# Fitting an antibody to a helical face of a nucleotidyltransferase domain

A helical surface that mixes hydrophobic and charged side chains poses an awkward problem: a binder must cover the greasy parts while compensating any polar group it takes out of water. Here that surface belonged to a polymerase beta nucleotidyltransferase domain-containing protein from Ignavibacteriota, and the binder was an antibody Fv. All structures and binding outcomes below were computed, and none was measured.

Target sequence: MQNKALNIINEINKVLEETYSDFKGIYFFGSQSKNINPIESDYDLALIFSRKIDRKFKNEIIDLIYGFDLKYEVVLDVKIFSESEIKNPITPFRRKIKNEGFFYGV

Starting Fv: VH: EVQLVESGGGLVQPGGSLRLSCAASGFTVNGFLIHWVRQAPGKGLEWVASIMPIVSFTSYADSVKGRFTISADTSKNTAYLQMNSLRAEDTAVYYCARTASLYDSSTGYYYYAMVYWGQGTLVTVSS VL: DIQMTQSPSSLSASVGDRVTITCRASQSNIRNLAWYQQKPGKAPKLLIYSADILHSGVPSRFSGSRSGTDFTLTISSLQPEDFATYYCQQRSGSPYTFGQGTKVEIK

The predicted pose of the binder on its target:
């Protein structure tokens, strides 16, 4: 587990907890196996909220997270899910996050 | 509609100070990356500084580090550029710009660029 | 710091011509390369992001490509409204850097 990754995750947790009352935490799931061009991410994160997730909300969160990319000079690949989506992981990808990820709750 | 309006430009002597404002509407400054980009007469674009208040991020070009300070006042939805120790080479039109995330369905990724720009405000530094 | 060198600094072309503008990076780790168009007295306008993705509302005659540290903006059939100065812009390792610009004049 990288100390830099933990510092970033802790700050994201703090900012999102202060900004959104329904934010639940972050899954950190490891993979450079997602070798998709054009961008190779440094860290893969799933952000969990209790609300239903729509495109407008995803865009809002993605704009915010870009600030951390700049601040820490990293590339974050971020997914946004509801609590129910991760509790009932209906896709192989969601099951991978739930089963293999490390959760950092608020 | 996203809008950015710069103000505060004018004529100032070398060594003087000036504060530029970037009034934002259609979004809340706190959660977005805001930039100052300048253009000297007849010259190209030069990035000056960036701020994203919610993550306490600021960054400066080497040419202005120590002389300029970028800040924001969320209650006024406005970003600022405090310019001290002004030099003739700081003469330029100063633009305020905002980064936006850009989703590409073919790759499934978000990308980022300075999508929204203000009209600019002229700063003239002359003796 | 990453240096971005644009070429040519200016060019003249006729309506209908294929125009190519090149931006060369001093290092290979470039991310988020964008192309902007600027008309006299106006703010820049985003054309292309991520080297080759066309921004919404930009005519399809504009395209971008990358080969190593060389980034290219192409206008396949120049139109009168394409008279402008074009800038590349990158972010990598250090803050944002713009190329020096390429002025395109219509004959």
């Amino acid at each position: 587990m990288q100390n830099k990754a933990l510092n970033i995750i802790n700050e994201i947790n703090k900012v999102l907890e202060e900004t959104y009352s329904d934010f639940k935490g972050i899954y950190f799931f490891g993979s450079q196996s997602k070798n998709i061009n054009p961008i190779e991410s440094d860290y893969d994160l799933a952000l969990i909220f209790s609300r239903k997730i729509d495109r407008k909300f995803k865009n809002e969160i993605i704009d915010l997270i870009y600030g951390f990319d700049l601040k820490y000079e990293v590339v974050l690949d971020v997914k946004i899910f509801s609590e129910s989506e991760i509790k009932n992981p209906i896709t192989p990808f969601r099951r991978k996050i739930k089963n293999e990820g490390f959760f950092y709750g608020v | 509609e996203v809008q950015l309006v710069e103000s505060g430009g004018g004529l100032v002597q070398p060594g003087g100070s000036l504060r530029l404002s970037c009034a934002a509407s259609g979004f809340t400054v706190n959660g977005f990356l805001i930039h100052w980009v300048r253009q000297a007469p007849g010259k190209g674009l030069e990035w000056v500084a960036s701020i994203m208040p919610i993550v306490s991020f600021t960054s400066y070009a080497d040419s202005v580090k120590g002389r300029f300070t970028i800040s924001a006042d969320t209650s006024k939805n406005t970003a600022y550029l405090q310019m001290n120790s002004l030099r003739a080479e700081d003469t330029a039109v100063y633009y305020c710009a905002r980064t936006a995330s850009l989703y590409d369905s073919s790759t499934g990724y978000y990308y980022y660029a300075m999508v929204y720009w203000g009209q600019g405000t002229l700063v003239t530094v002359s003796s | 710091d990453i240096q971005m060198t644009q070429s040519p600094s200016s060019l003249s072309a006729s309506v209908g011509d294929r125009v190519t503008i090149t931006c060369r990076a001093s290092q290979s780790n470039i991310r988020n390369l964008a192309w902007y168009q600027q008309k006299p007295g106006k703010a820049p306008k985003l054309l292309i992001y991520s080297a080759d993705i066309l921004h919404s509302g930009v005519p399809s005659r504009f395209s971008g490509s990358r080969s190593g540290t060389d980034f290219t903006l192409t206008i396949s059939s120049l139109q009168p409204e394409d008279f402008a100065t074009y800038y590349c812009q990158q972010r990598s390792g250090s803050p944002y850097t713009f190329g020096q610009g390429t002025k395109v004049e219509i004959k």

Numbering is sequential along each chain, not by an antibody scheme.

## Light-chain Arg31Lys

Light-chain Arg31, in CDR-L1, rested against target Val75. The lysine variant was predicted to bind about as well as the starting design and was not kept. Lysine made no steady contact, suggesting that the Val75 contact contributed little.

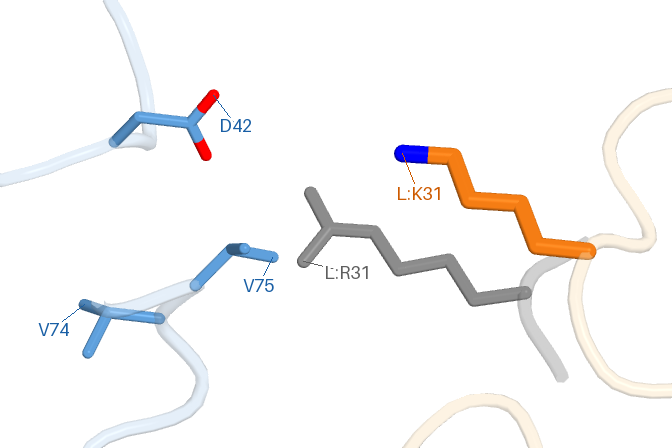
Light-chain Arg31Lys near target Asp42, Val74 and Val75, with the old side chain gray, the new one orange and target residues blue. These views use one predicted model apiece and draw its polar contacts as dashes; only those that persist from model to model count as bonds in the text.

## Heavy-chain Tyr109Asn

Heavy-chain Tyr109, in CDR-H3, had no stable contact with the target. In the model, asparagine left complex formation essentially unaffected, and tyrosine stayed. Asparagine did not engage the target either, which probably explains the indifference.

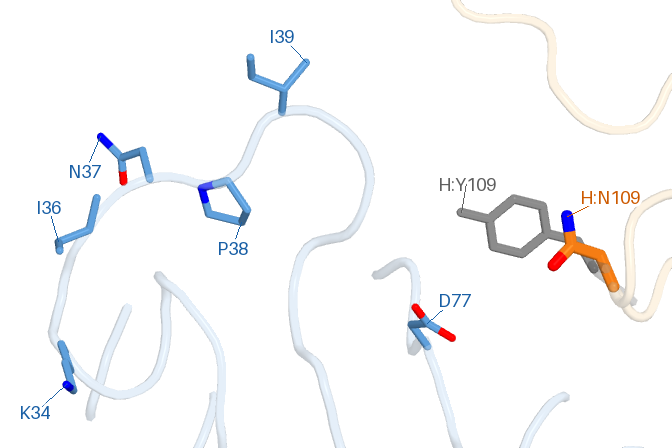
Heavy-chain Tyr109Asn with target Ile36, Asn37, Pro38 and Ile39.

## Heavy-chain Ser101Ile

Heavy-chain Ser101, in CDR-H3, touched target Ile62 and made backbone and side-chain hydrogen bonds with target Asp63. Isoleucine was predicted to be practically indistinguishable and was not adopted. It lay against target Asn59 and Ile62 without those bonds, while heavy-chain Thr99 lost target Tyr66 and heavy-chain Tyr112 lost Ile62. The new packing may have offset these losses.

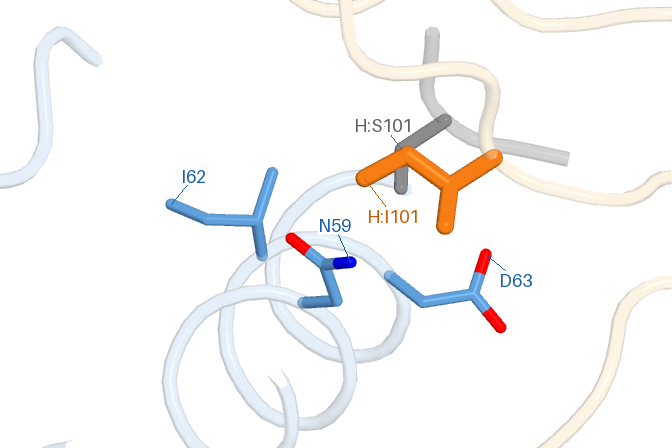
Heavy-chain Ser101Ile beside target Asn59, Ile62 and Asp63.

## Heavy-chain Val55Glu

Heavy-chain Val55, in CDR-H2, covered target Gly67 and Phe68 and made a backbone hydrogen bond to target Lys71. Once glutamate was introduced, the predicted interaction weakened sharply, so valine stayed. The complex could not be modelled reliably, leaving no contacts to interpret, but burying a carboxylate on this nonpolar patch would plausibly be costly.

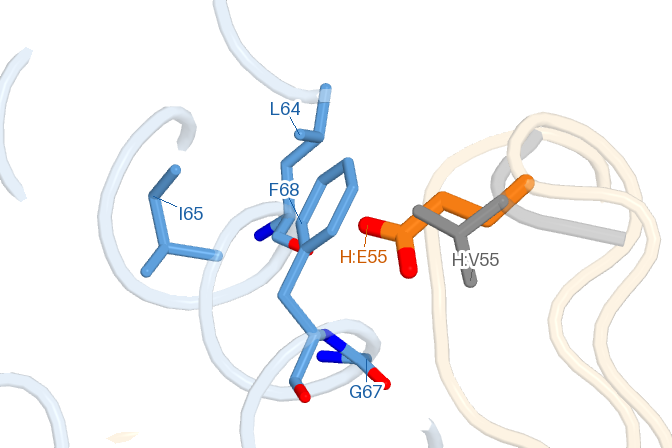
Heavy-chain Val55Glu with target Leu64, Gly67 and Phe68.

## Heavy-chain Phe32Tyr

Heavy-chain Phe32, in CDR-H1, leaned on target Asp63. With tyrosine, the modelled complex strengthened, and this became the best design so far. Tyrosine met the same residue with no new hydrogen bond evident, so the contacts did not explain the gain. Its hydroxyl may simply suit the acidic surroundings.

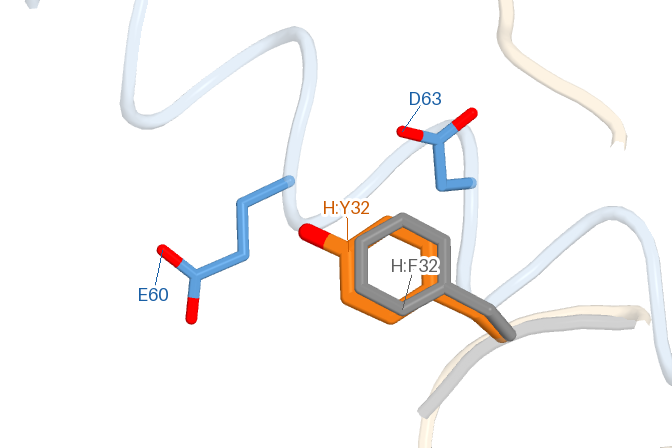
Heavy-chain Phe32Tyr near target Glu60 and Asp63.

## Light-chain Arg91Trp

Light-chain Arg91, in CDR-L3, hydrogen-bonded to target Tyr66 and touched target Leu70. Predicted affinity with tryptophan was roughly maintained, and arginine was retained. The indole settled against Tyr66 alone, perhaps repaying the lost interactions through aromatic contact.

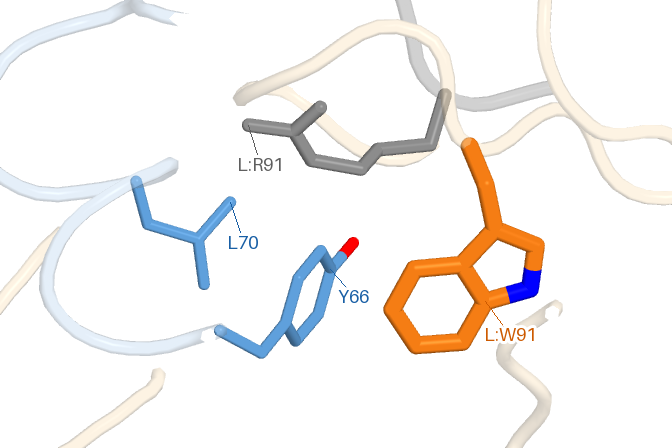
Light-chain Arg91Trp beside target Tyr66 and Leu70.

## Heavy-chain Tyr32Met/Tyr110Met

Heavy-chain Tyr32 contacted target Asp63, while heavy-chain Tyr110, in CDR-H3, hydrogen-bonded to target Arg55 and Asn59 and covered target Ile62. The double methionine variant was a far weaker predicted binder than the best design so far and was dropped.

The methionines still reached Asp63 and Ile62, but the hydrogen bonds vanished. Heavy-chain Tyr103 also left Arg55, although heavy-chain Ile54 gained target Thr19. Losing the polar contacts may have hurt, but neither substitution was tested alone.

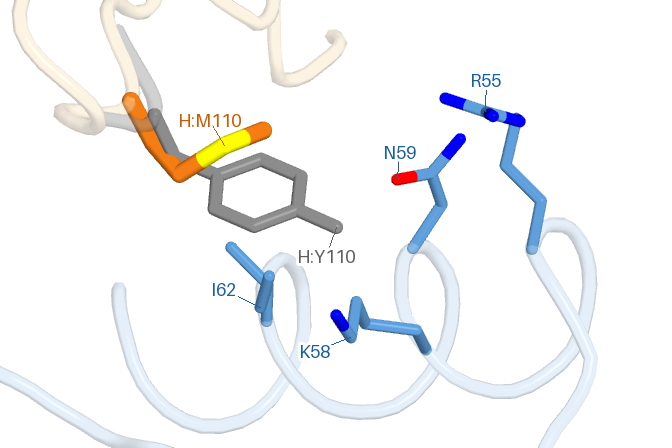
Heavy-chain Tyr110Met with target Arg55, Asn59 and Ile62.

## Heavy-chain Tyr110Ile

This variant changed only heavy-chain Tyr110, the partner of target Arg55, Asn59 and Ile62. Isoleucine was predicted to disfavor complex formation and was not kept. It merely grazed Ile62 and made no hydrogen bonds to the target. Heavy-chain Tyr103 lost Arg55, and light-chain Arg91 lost target Tyr66 and Leu70. A short, branched side chain probably lacked the reach and polarity of tyrosine.

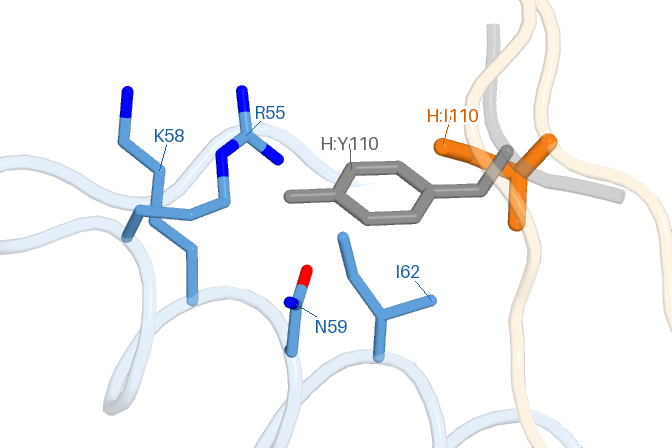
Heavy-chain Tyr110Ile with target Arg55, Asn59 and Ile62.

## Heavy-chain Met52Ile/Phe57Glu

In CDR-H2, heavy-chain Met52 lay on target Leu64 and Gly67, and heavy-chain Phe57 on target Leu70 and Lys71. The pair was predicted to bind more loosely than the best design so far and was discarded.

Isoleucine contacted Gly67 and Leu70, and glutamate touched only Lys71, without a salt bridge. Heavy-chain Val55 exchanged its Lys71 hydrogen bond for packing, and heavy-chain Tyr110 lost its bond to target Arg55. Removing the aromatic cover may have mattered, though either substitution could be responsible.

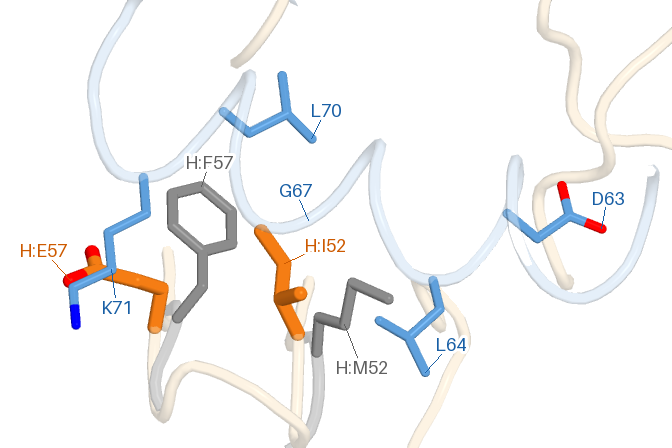
Heavy-chain Met52Ile/Phe57Glu along target Leu64, Gly67, Leu70 and Lys71.

## Heavy-chain Gly31Leu/Ile54Ala

Heavy-chain Gly31, in CDR-H1, only brushed target Asp63 and Leu64, while heavy-chain Ile54, in CDR-H2, sat against target Val15 and Leu64. With both substitutions in place, the computed interaction strengthened, and both were carried forward.

Leucine now covered target Thr19 and Leu64, while alanine kept only faint contact with Val15 and Leu64. The smaller residue may have made room for the larger, shifting hydrophobic bulk between loops, but the credit belongs to the pair. Heavy-chain Tyr110 lost its hydrogen bond to target Arg55, which was apparently dispensable.

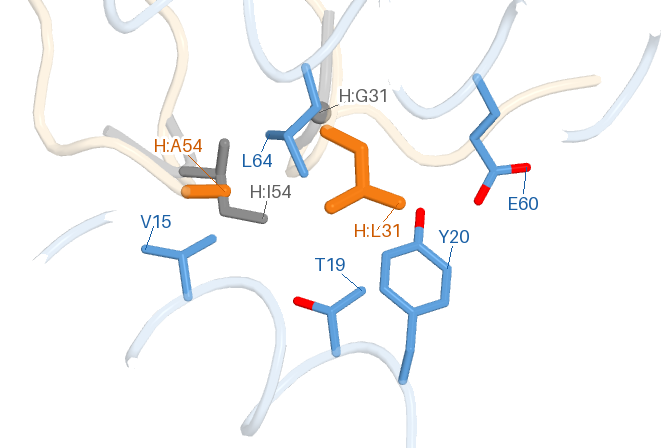
Heavy-chain Gly31Leu/Ile54Ala around target Val15, Thr19 and Leu64.

## Heavy-chain Arg98Asn

Heavy-chain Arg98, at the base of CDR-H3, just reached target Asp63. Asparagine weakened the modelled complex, so arginine remained. The new residue had no lasting target contact. So slight a contact loss hardly explains the result, but the positive charge may have attracted Asp63 from a distance.

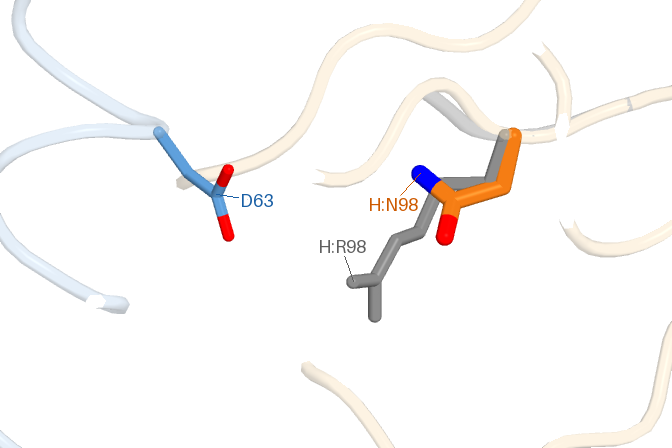
Heavy-chain Arg98Asn near target Asp63.

## Heavy-chain Met52Gln

Heavy-chain Met52 still rested on target Leu64 and Gly67. Predicted affinity increased with glutamine, making this the best design so far.

Glutamine hydrogen-bonded to the backbone of target Asp63, Leu64 and Gly67. A glycine leaves the helix backbone accessible, and an amide of about methionine's length probably exploited that opening. Heavy-chain Leu31 also gained contact with target Glu60, and heavy-chain Arg98 formed a salt bridge with Asp63.

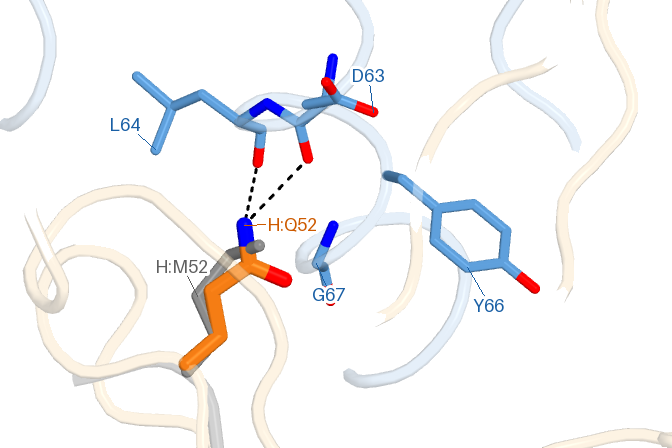
Heavy-chain Met52Gln against target Asp63, Leu64 and Gly67.

## Heavy-chain Ser56Asp

Heavy-chain Ser56, in CDR-H2, skimmed target Lys71. The aspartate variant was an about equally effective binder in the prediction and was not adopted. It made a backbone hydrogen bond to Lys71 but no salt bridge, while heavy-chain Leu31 lost target Glu60. These small changes may have cancelled.

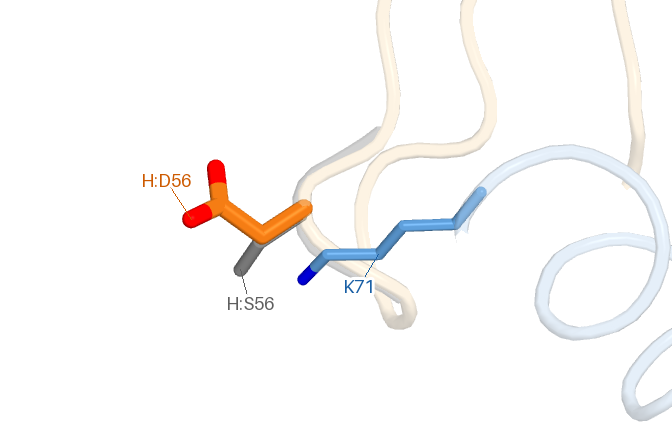
Heavy-chain Ser56Asp beside target Lys71.

## Heavy-chain Gln52Tyr/Tyr110Asp

Heavy-chain Gln52 bonded to the target backbone at Asp63, Leu64 and Gly67, while heavy-chain Tyr110 bonded to target Asn59 and covered target Ile62. Together, the substitutions were predicted to disfavor complex formation strongly, and neither was kept.

The new tyrosine retained only the Leu64 bond and lay over target Gly67 and Phe68. Aspartate touched Ile62 but lost Asn59. Heavy-chain Ser101 gained Ile62, and heavy-chain Leu31 lost target Glu60. Lost hydrogen bonds at either position could underlie the drop.

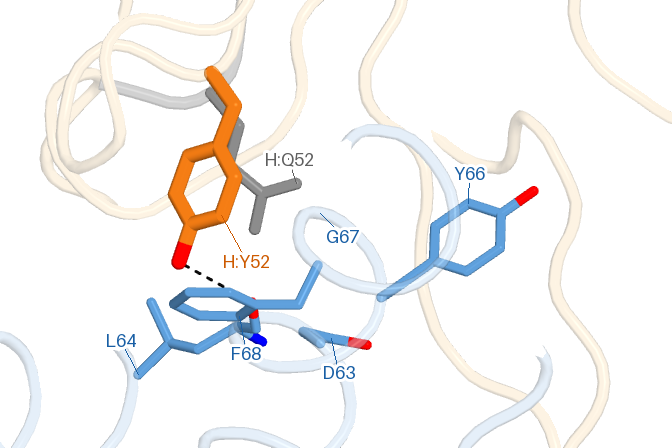
Heavy-chain Gln52Tyr with target Asp63, Leu64, Gly67 and Phe68.

## Heavy-chain Leu33Tyr/light-chain Tyr96Val

Heavy-chain Leu33, in CDR-H1, contacted target Tyr66 and Leu70, and light-chain Tyr96, in CDR-L3, grazed Leu70. Predicted binding was looser than for the best design so far, and the pair was set aside. The new tyrosine kept leucine's partners, valine made no steady contact, and heavy-chain Arg98 lost its salt bridge to target Asp63. Redistributing bulk may have disturbed the neighboring loops.

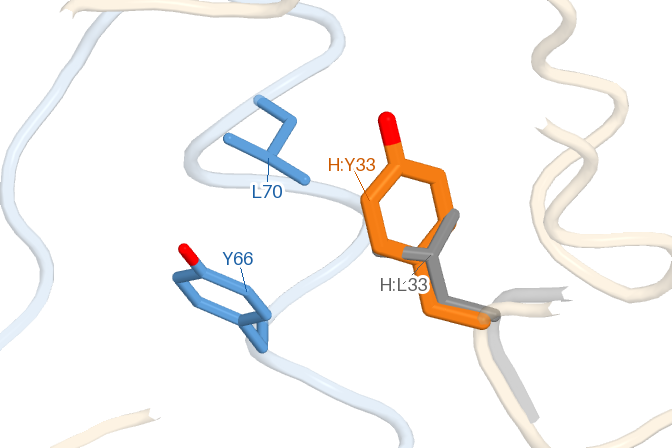
Heavy-chain Leu33Tyr against target Tyr66 and Leu70.

## Heavy-chain Leu31Ile

Heavy-chain Leu31 lay against target Glu60 and Leu64. With isoleucine, the modelled interaction persisted essentially unaltered, and leucine stayed. The isomer touched the same residues, suggesting that hydrophobic bulk mattered more than branching.

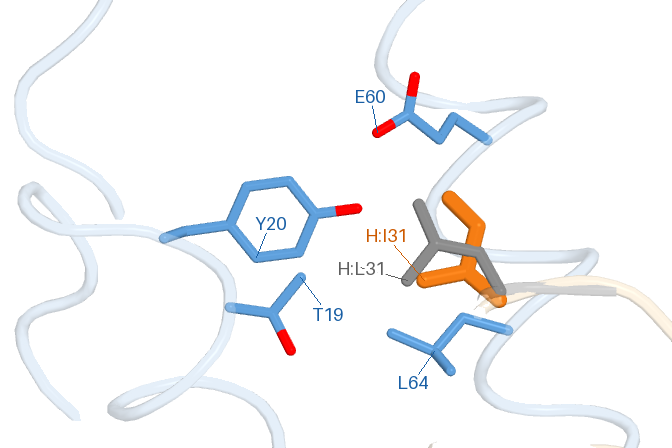
Heavy-chain Leu31Ile near target Thr19, Tyr20, Glu60 and Leu64.

## Heavy-chain Gly31Leu/Phe32Tyr/Met52Gln/Ile54Ala

The best design overall carried these substitutions with an unchanged light chain. It was predicted to bind far better than the start, with a confidently modelled interface.

Final Fv: VH: EVQLVESGGGLVQPGGSLRLSCAASGFTVNLYLIHWVRQAPGKGLEWVASIQPAVSFTSYADSVKGRFTISADTSKNTAYLQMNSLRAEDTAVYYCARTASLYDSSTGYYYYAMVYWGQGTLVTVSS VL: DIQMTQSPSSLSASVGDRVTITCRASQSNIRNLAWYQQKPGKAPKLLIYSADILHSGVPSRFSGSRSGTDFTLTISSLQPEDFATYYCQQRSGSPYTFGQGTKVEIK

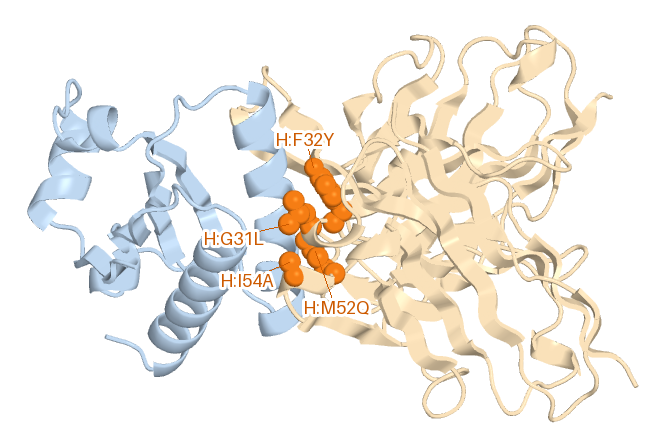
The final complex, with the target pale blue, the binder pale orange and side chains that differ from the start as orange spheres.

The predictions favored a binder that followed the target helix from Asn59 to Lys71, mainly with its heavy chain. Nonpolar cover came from heavy-chain Leu33, Val55, Phe57 and Tyr112, and from leucine or isoleucine at heavy-chain position 31 alongside alanine at 54. Among polar groups, they favored heavy-chain Gln52 against the backbone around target Gly67, heavy-chain Tyr32 and Arg98 beside target Asp63, and heavy-chain Tyr110 spanning target Asn59 and Ile62.

Heavy-chain positions 56, 101 and 109 and light-chain positions 31 and 91 tolerated the replacements tried. The predictions argued against an acid at heavy-chain position 55, losing the charge of heavy-chain Arg98, or trading heavy-chain Tyr110 for a smaller side chain. Heavy-chain Leu33Tyr, Phe57Glu and Gln52Tyr also deserve caution, although each was disfavored only as part of a pair.